Substitutions in a minibinder against a PadR-family transcription regulator

The target was the transcription regulator PadR N-terminal domain-containing protein from Steroidobacteraceae.

Target sequence: MKRQHLSQTELMVMLAILRLGREAYGVPIADEIDKRTGRELAIGVVYSTLGRLEEDALVRSETGEATAARGGRAKTYFELTAKGLKQVRETQRSLQSLWNGIPQLRSDSA

Starting sequence of the 63-residue binder: MSRREKRRALERLYQRIQRLAAEGGVDRGALLREIDAEVEAVDPDPDDLEDFFARAFRALSRR

Predicted structure:
């Protein structure tokens, strides 16, 4: 059974992590998704998604040093693993293959 | 609610999470989603919100 189908939420969280780099923790992840897609995810949903991704070895967490950006408190941040990045690339290729060539979806036909 | 009252409400929720984590067998993702409504009702400052969920996430990890 291929267990590595990413849900839409999982894909969005993983892409947000890639976009944020060193600032990828719960609230910024939710903010990035909201800014880019208009989807407001509760922080509990973000962290539950991160937990599933970590269980599947698609992301890993690290506790970083405190920074002045958030009052000096240490943060737990997230990164994609090599497996996670591979999964995102495979998903992107699959979705783009399905997406390409659909006249109803062409933005310049409006 | 004052910020002090909000922080105390979050601490009570965290203590409940710690008890559940100590019992074992907890579905981590379901619990994190379940407490969203309770945390949203507290309406904490963003830093307190992040701190709470990061602590809850770590408490529910299996080491």
């Amino acid at each position: 059974m291929k267990r590595q189908h990413l849900s839409q939420t999982e894909l969005m969280v993983m892409l947000a992590i890639l976009r944020l780099g060193r600032e990828a923790y719960g609230v910024p992840i939710a903010d990035e998704i909201d800014k880019r897609t208009g989807r407001e995810l509760a922080i509990g949903v973000v962290y539950s998604t991160l937990g599933r991704l970590e269980e599947d070895a698609l992301v890993r967490s690290e506790t970083g040093e405190a920074t002045a950006a958030r009052g000096g408190r240490a943060k737990t941040y997230f990164e994609l693993t090599a497996k996670g990045l591979k999964q995102v690339r495979e998903t992107q290729r699959s979705l783009q293959s399905l997406w390409n060539g659909i006249p109803q979806l062409r933005s310049d036909s409006a | 609610m004052s910020r002090r009252e909000k922080r105390r409400a979050l601490e009570r929720l965290y203590q409940r999470i710690q008890r559940l984590a100590a019992e074992g067998g907890v579905d981590r993702g379901a619990l994190l989603r379940e407490i969203d409504a309770e945390v949203e009702a507290v309406d904490p400052d963003p830093d307190d919100l992040e701190d709470f969920f990061a602590r809850a996430f770590r408490a529910l990890s299996r080491r």

All structures and binding effects described here were predicted by computation, and none was measured.

The first variant combined G29S and E50D, which left the binder about equally good in prediction. Ser29, in binder helix 2, hydrogen-bonded to the backbone of target Ser48, which glycine had only grazed. Asp50, in helix 3, kept the glutamate's hydrogen bonds to target Tyr47 and the backbone of Gly26 and Val27, and added a salt bridge to Lys75. Some packing was lost, including that of binder Arg33 against target Val45. The starting sequence remained the parent sequence.

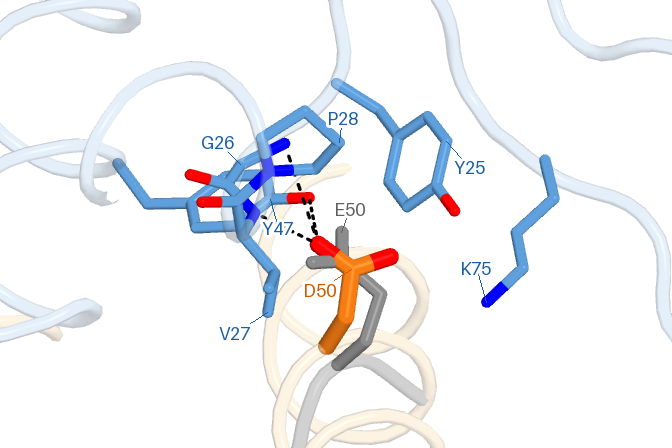
E50D beside target Gly26, Val27, Tyr47 and Lys75, with the old side chain in gray, the new one in orange and target residues in blue. Throughout, dashed lines are the polar contacts of just the one model drawn; only those that persist from model to model count as bonds in the text.

The interaction made by the L32H variant was predicted to lose strength against the parent sequence. Leu32, in helix 2, had rested against target Tyr47 and Ser48, and with histidine the binder could not be placed reliably. A polar imidazole was probably a poor replacement for a hydrophobic side chain against the tyrosine ring.

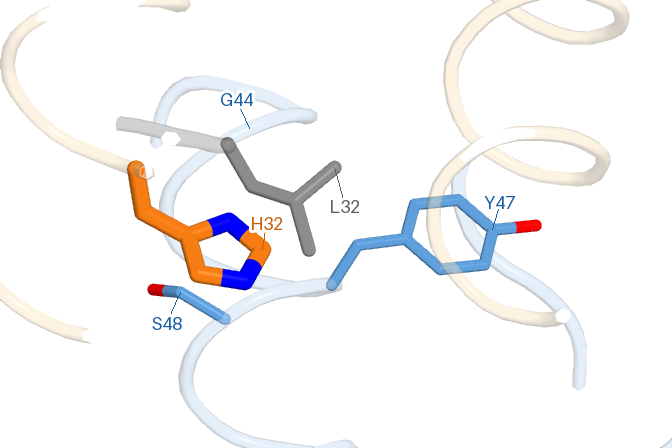
L32H with target Gly44, Tyr47 and Ser48.

Taken together, R33L, D36N, F57Y and S61K appeared to favor binding in the model, and this variant became the parent sequence. Leu33 still touched target Val45, giving up a hydrogen bond to Ser48 but removing a positive charge near Arg52. Asn36 bonded to the backbone of target Gly44 but no longer to that of Val45. Tyr57, in helix 3, retained most of the phenylalanine's packing and added hydrogen bonds to target Glu54 and the Leu50 backbone. Lys61, just beyond that helix, reached target Glu54 and Ser61. The gain could not be assigned to any one substitution.

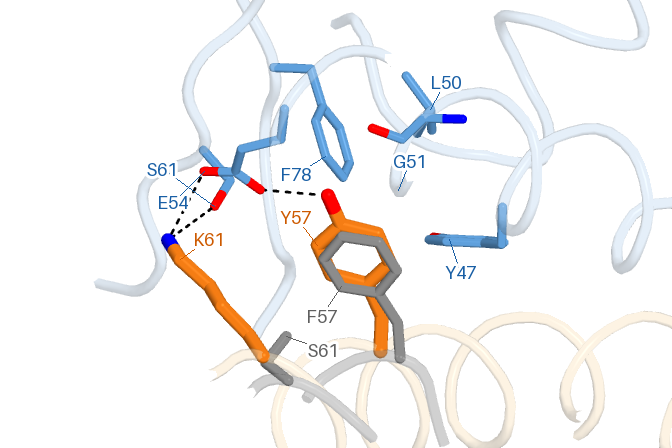
F57Y and S61K with target Tyr47, Leu50, Glu54, Ser61 and Phe78.

With R58E, the predicted interaction was undermined. Arg58, in helix 3, had lain against target Thr63 and hydrogen-bonded to Thr76, both in strands. The shorter, oppositely charged glutamate made no lasting contact, suggesting that the site needed arginine's reach and hydrogen-bond donors. Binder Asp47 and Asp48 also lost their links to target Arg73.

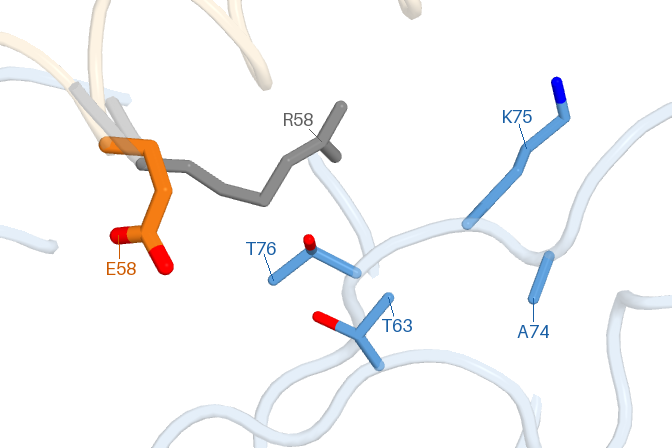
R58E with target Thr63, Ala74, Lys75 and Thr76.

Bearing the F53Y substitution, the binder was expected to bind the target less strongly. Both rings sat against target Ile43, Gly44 and Tyr47, so the contacts did not explain the loss. The added hydroxyl found no hydrogen-bond partner on the target and may have been costly to bury.

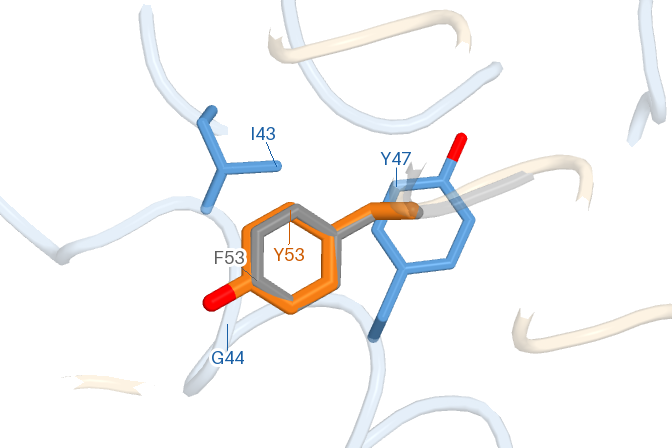
F53Y with target Ile43, Gly44 and Tyr47.

With R28E and F53L applied, modelled binding was greatly reduced, and no dependable arrangement of the complex emerged. Arg28, in helix 2, had formed a salt bridge with target Glu55, which a glutamate would tend to repel. Leu53 offered less surface than phenylalanine to target Ile43, Gly44 and Tyr47. Either change could have been responsible.

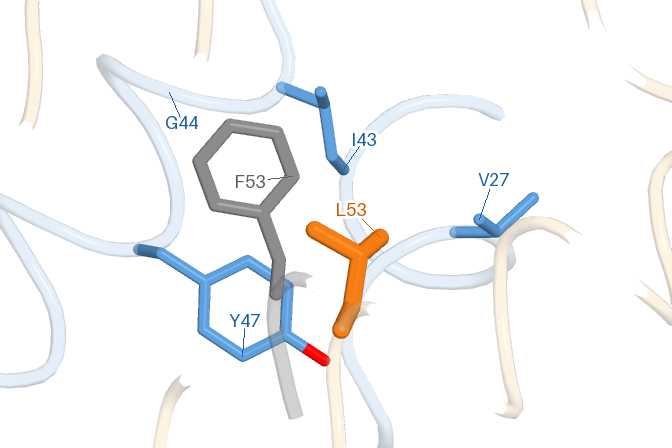
F53L with target Val27, Ile43, Gly44 and Tyr47.

E50R and K61R together left a much weaker binder in prediction, with no well-defined position on the target. Arg61 preserved the charge of a lysine that had paired with target Glu54. Arg50, however, replaced a carboxylate that had accepted hydrogen bonds from target Tyr47 and the Val27 backbone, and could have put a positive charge near Lys75. It was the likelier cause, although it was not tested alone.

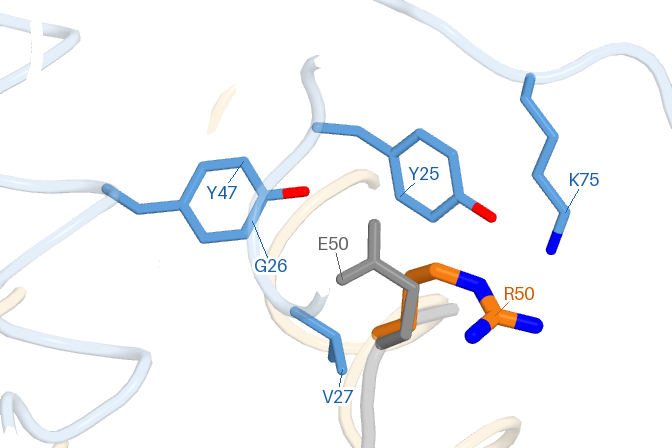
E50R with target Tyr25, Gly26, Val27, Tyr47 and Lys75.

The interaction made by the K61S variant roughly kept the computed strength of the parent sequence. Restoring serine removed the salt bridge to target Glu54 and the hydrogen bond to target Ser61, so these apparently contributed little, as is common for exposed polar contacts. The earlier gain therefore probably came from among R33L, D36N and F57Y. The parent sequence retained Lys61.

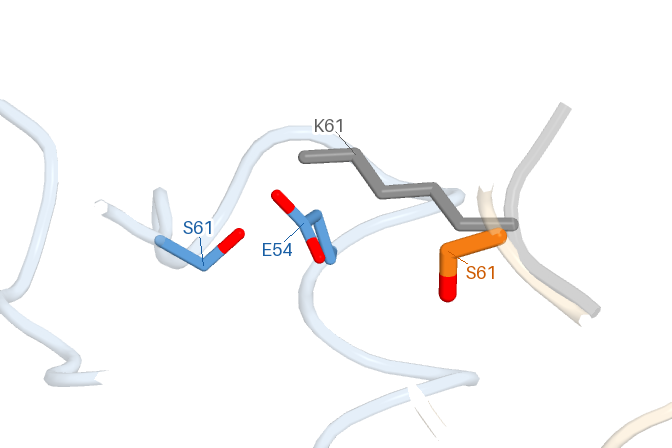
K61S with target Glu54 and Ser61.

Taken on its own, Y57H appeared to disfavor predicted binding strongly. Histidine still touched target Tyr47 and Phe78 and hydrogen-bonded to Glu54, but lost the packing against Leu50 and Gly51 and the bond to the Leu50 backbone. Since phenylalanine had also covered those residues, the site seemed to require a larger, less polar ring.

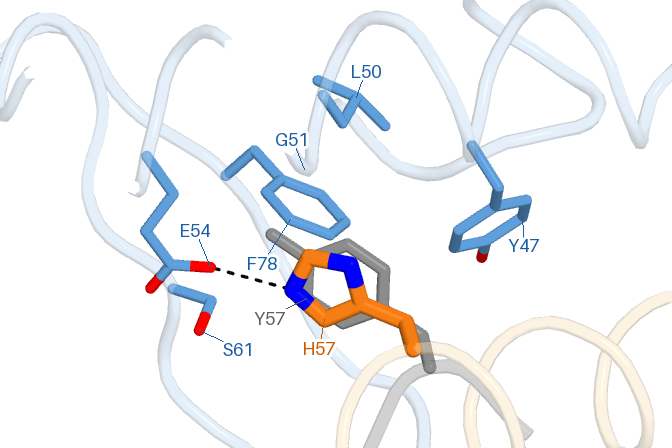
Y57H with target Tyr47, Leu50, Gly51, Glu54 and Phe78.

Due to L33K, D47E, E50H and K61L in combination, the modelled interaction was severely undermined, and the binder's placement became uncertain. Lys33 put a charge where leucine had met target Val45, Glu47 lengthened a residue whose backbone had bonded to target Arg73, and Leu61 removed polar contacts already found dispensable. His50 removed the carboxylate beside target Val27 and Tyr47, a plausible but unisolated cause.

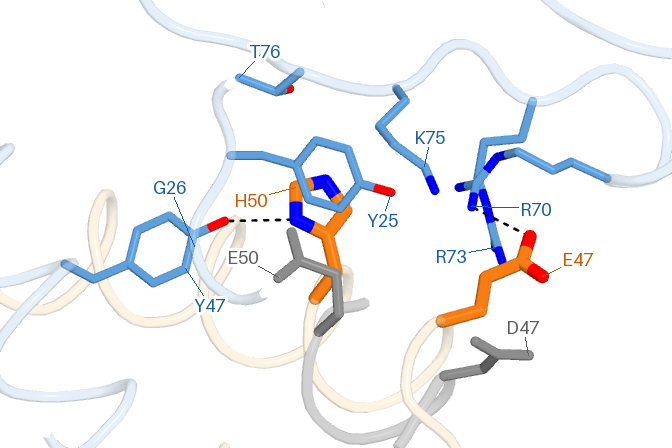
E50H and D47E with target Tyr25, Gly26, Tyr47, Arg73 and Lys75.

Bearing E40F, the binder was predicted to bind less strongly. Glu40, in helix 2, had only brushed target Ala42, and phenylalanine found no consistent partner. The contacts offered no clear explanation, though an exposed aromatic ring may have suited the binder less well than glutamate.

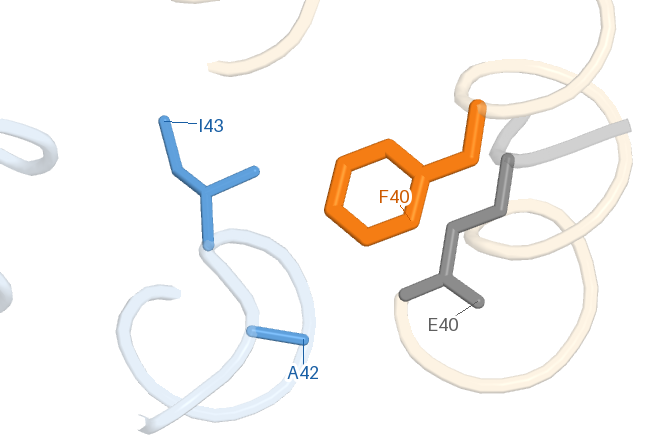
E40F with target Ala42 and Ile43.

With R3Q, R28K, D47A and D48Q applied, computed binding was reduced. None of the new residues engaged the target steadily. Gln3 removed a positive charge near target Arg73, but Ala47 and Gln48 lost the backbone hydrogen bond and salt bridge to that same arginine. Lys28 kept its charge yet did not maintain the salt bridge to target Glu55. These losses plausibly outweighed any relief of repulsion.

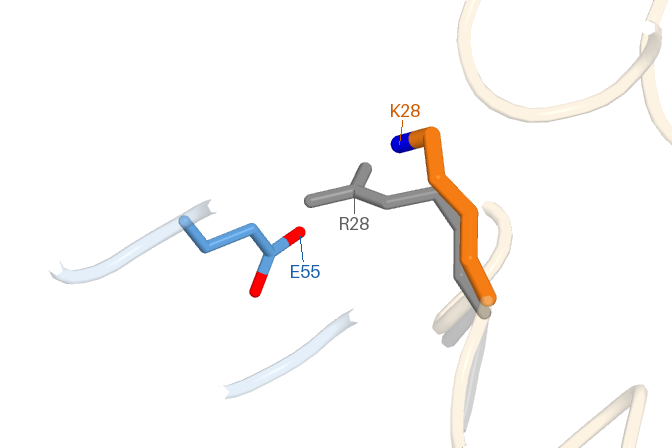
R28K with target Glu55.

The set L49V, E50T, F53I and A54E left the binder far weaker in prediction, without a credible docked structure. All lay in helix 3, facing the target surface around Val27, Ile43 and Tyr47. The variant lost both the carboxylate at position 50 and the ring at position 53, and put a charge near target Tyr47. Valine, threonine and isoleucine are also β-branched and may have strained the helix. These effects could not be separated.

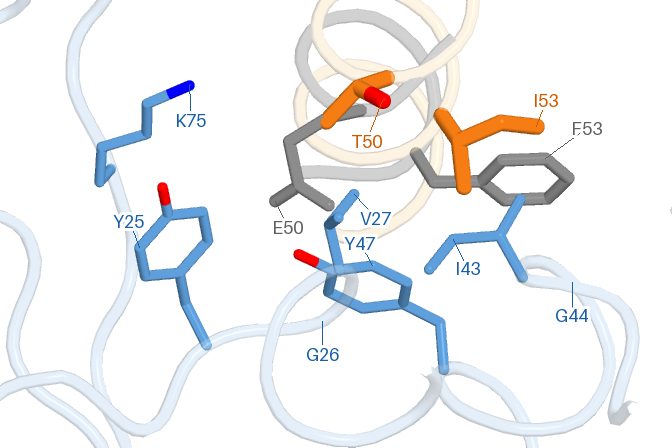
E50T and F53I with target Val27, Ile43, Gly44, Tyr47 and Lys75.

The interaction made by the G29S variant gained considerable predicted strength over the parent sequence, and the substitution was carried forward. Glycine had offered only a backbone hydrogen bond to target Ser48. Serine kept it, added bonds to the backbone of Ser48 and Arg52, and nestled against both, while binder Asp27 gained a salt bridge to Arg52. A small hydroxyl side chain seemed well suited to this close approach between helices. G29S had brought no net gain in the first variant, where it accompanied E50D and binder Arg33 still lay near target Arg52, so its benefit may have depended on context.

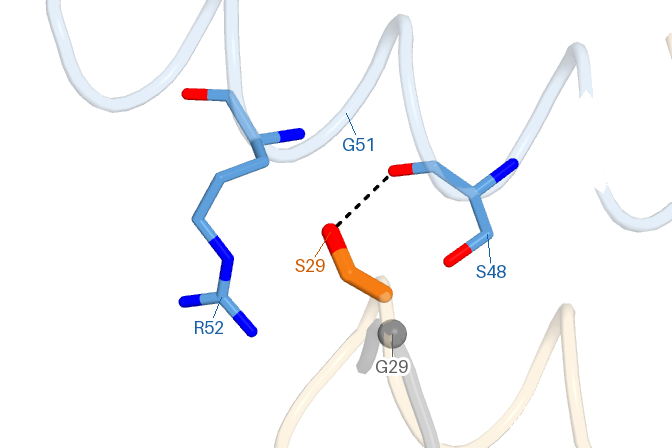
G29S with target Ser48, Gly51 and Arg52.

Taken together, L32F, L33I, E40Q and D51E appeared highly unfavorable to modelled binding. Phe32 still met target Tyr47 and Ser48, Ile33 touched Val45 and Ser48, Gln40 made no stable contact, and Glu51 formed a salt bridge with Arg73. However, binder Asp27 lost its link to target Arg52, and binder Asp47 and Asp48 lost theirs to Arg73. The reshaped side chains in helix 2 may have shifted the binder, but no single cause was established.

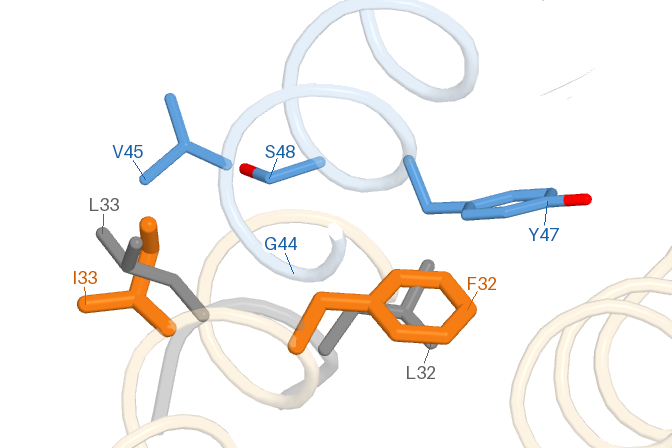
L32F and L33I with target Gly44, Val45, Tyr47 and Ser48.

With E50D and R58E, the predicted interaction was greatly undermined. Asp50 paired with target Lys75 but lacked the glutamate's hydrogen bonds to Val27 and Tyr47. Glu58 bonded to target Thr63 while giving up the arginine's bonds to Thr76 and the Ala74 backbone, and binder Asp27 parted from target Arg52. R58E had already been unfavorable alone and probably accounted for at least part of the loss.

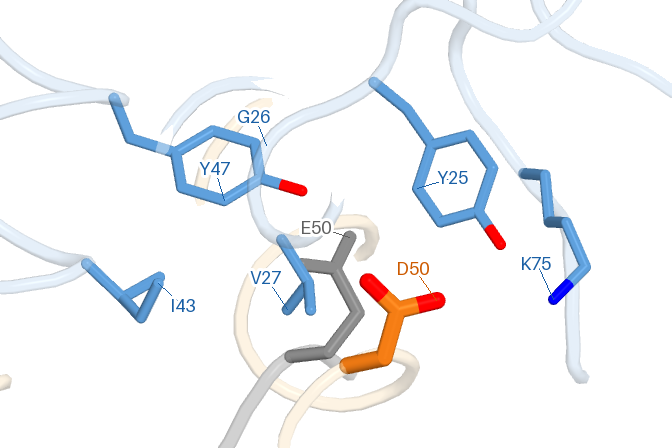
E50D with target Tyr25, Val27, Tyr47 and Lys75.

Bearing L49A and E50D, the binder was expected to bind more strongly, and both substitutions entered the parent sequence. Ala49 gave up nearly all of the leucine's contact with target Ile43. With Arg58 present, Asp50 hydrogen-bonded to target Tyr47 and the backbone of Gly26 and Val27, and formed a salt bridge with Lys75. Binder Ala54 also settled against target Tyr47. The smaller side chains may have let helix 3 sit closer, although neither was tested alone.

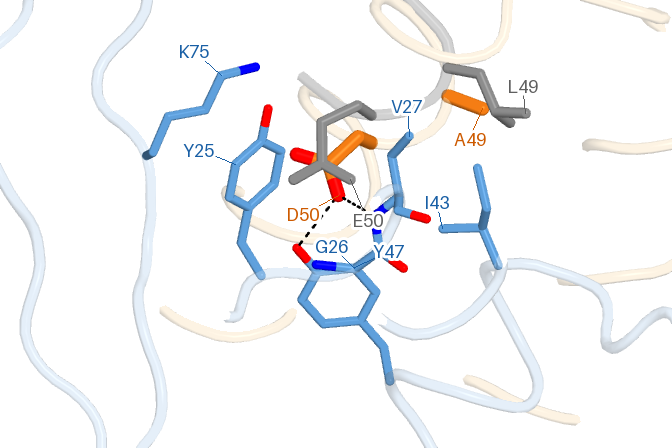
E50D and L49A with target Gly26, Val27, Ile43, Tyr47 and Lys75.

With R7H, S29T, A30M and L33F applied, computed binding was sharply reduced. Thr29 stayed against target Ser48 and Arg52 but lost the serine's side-chain hydrogen bonds to their backbone. His7 and Met30 made no persistent contact, and Phe33 touched target Val45 as leucine had. Salt bridges from binder Asp27 to target Arg52 and from binder Arg28 to target Glu54 also disappeared. Added bulk along helix 2 may have disturbed its close fit.

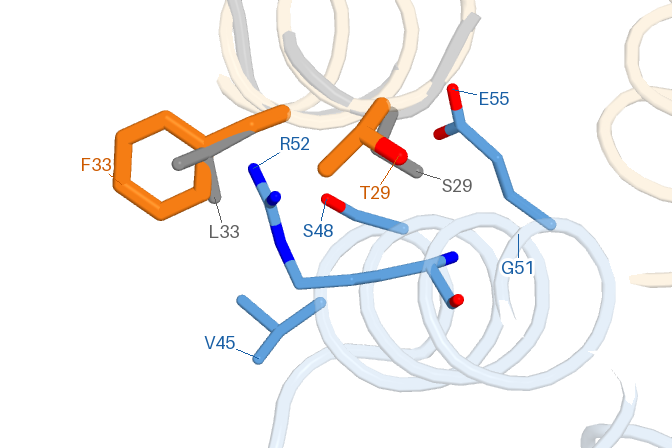
S29T and L33F with target Val45, Ser48, Gly51 and Arg52.

The best design carried G29S, R33L, D36N, L49A, E50D, F57Y and S61K. It was predicted to bind far better than the starting sequence, with a confidently modelled interface.

Final binder sequence: MSRREKRRALERLYQRIQRLAAEGGVDRSALLLEINAEVEAVDPDPDDADDFFARAYRALKRR

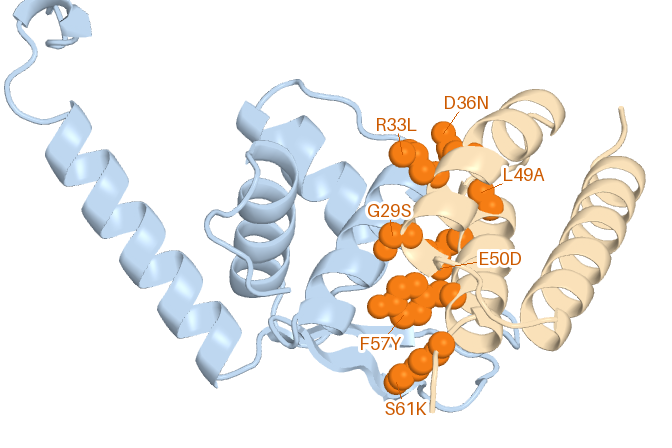
The final complex, with the target in pale blue, the binder in pale orange and side chains that differ from the start as orange spheres.

Overall, the predictions favored a binder that surrounded target Tyr47 with Leu32, Phe53 and a large aromatic residue at position 57, where the best design had tyrosine. They favored a carboxylate at position 50 facing the backbone of target Gly26 and Val27, with aspartate also reaching Lys75 and performing best alongside Ala49. Serine suited position 29, against target Ser48 and Arg52, and arginine suited position 58, against target Thr63 and Thr76. Leu33, Asn36 and the salt bridges from binder Asp27, Arg28 and Asp48 belonged to the favored arrangement, though their individual worth was not isolated. Lys61 was dispensable.

The substitutions to avoid, as predicted singly, were histidine at position 32 or 57, tyrosine at 53, glutamate at 58 and phenylalanine at 40. Evidence from combined substitutions also argued against removing the acid at position 50, replacing Phe53 with an aliphatic residue, replacing Arg28, or crowding positions 29 to 33 with bulkier side chains.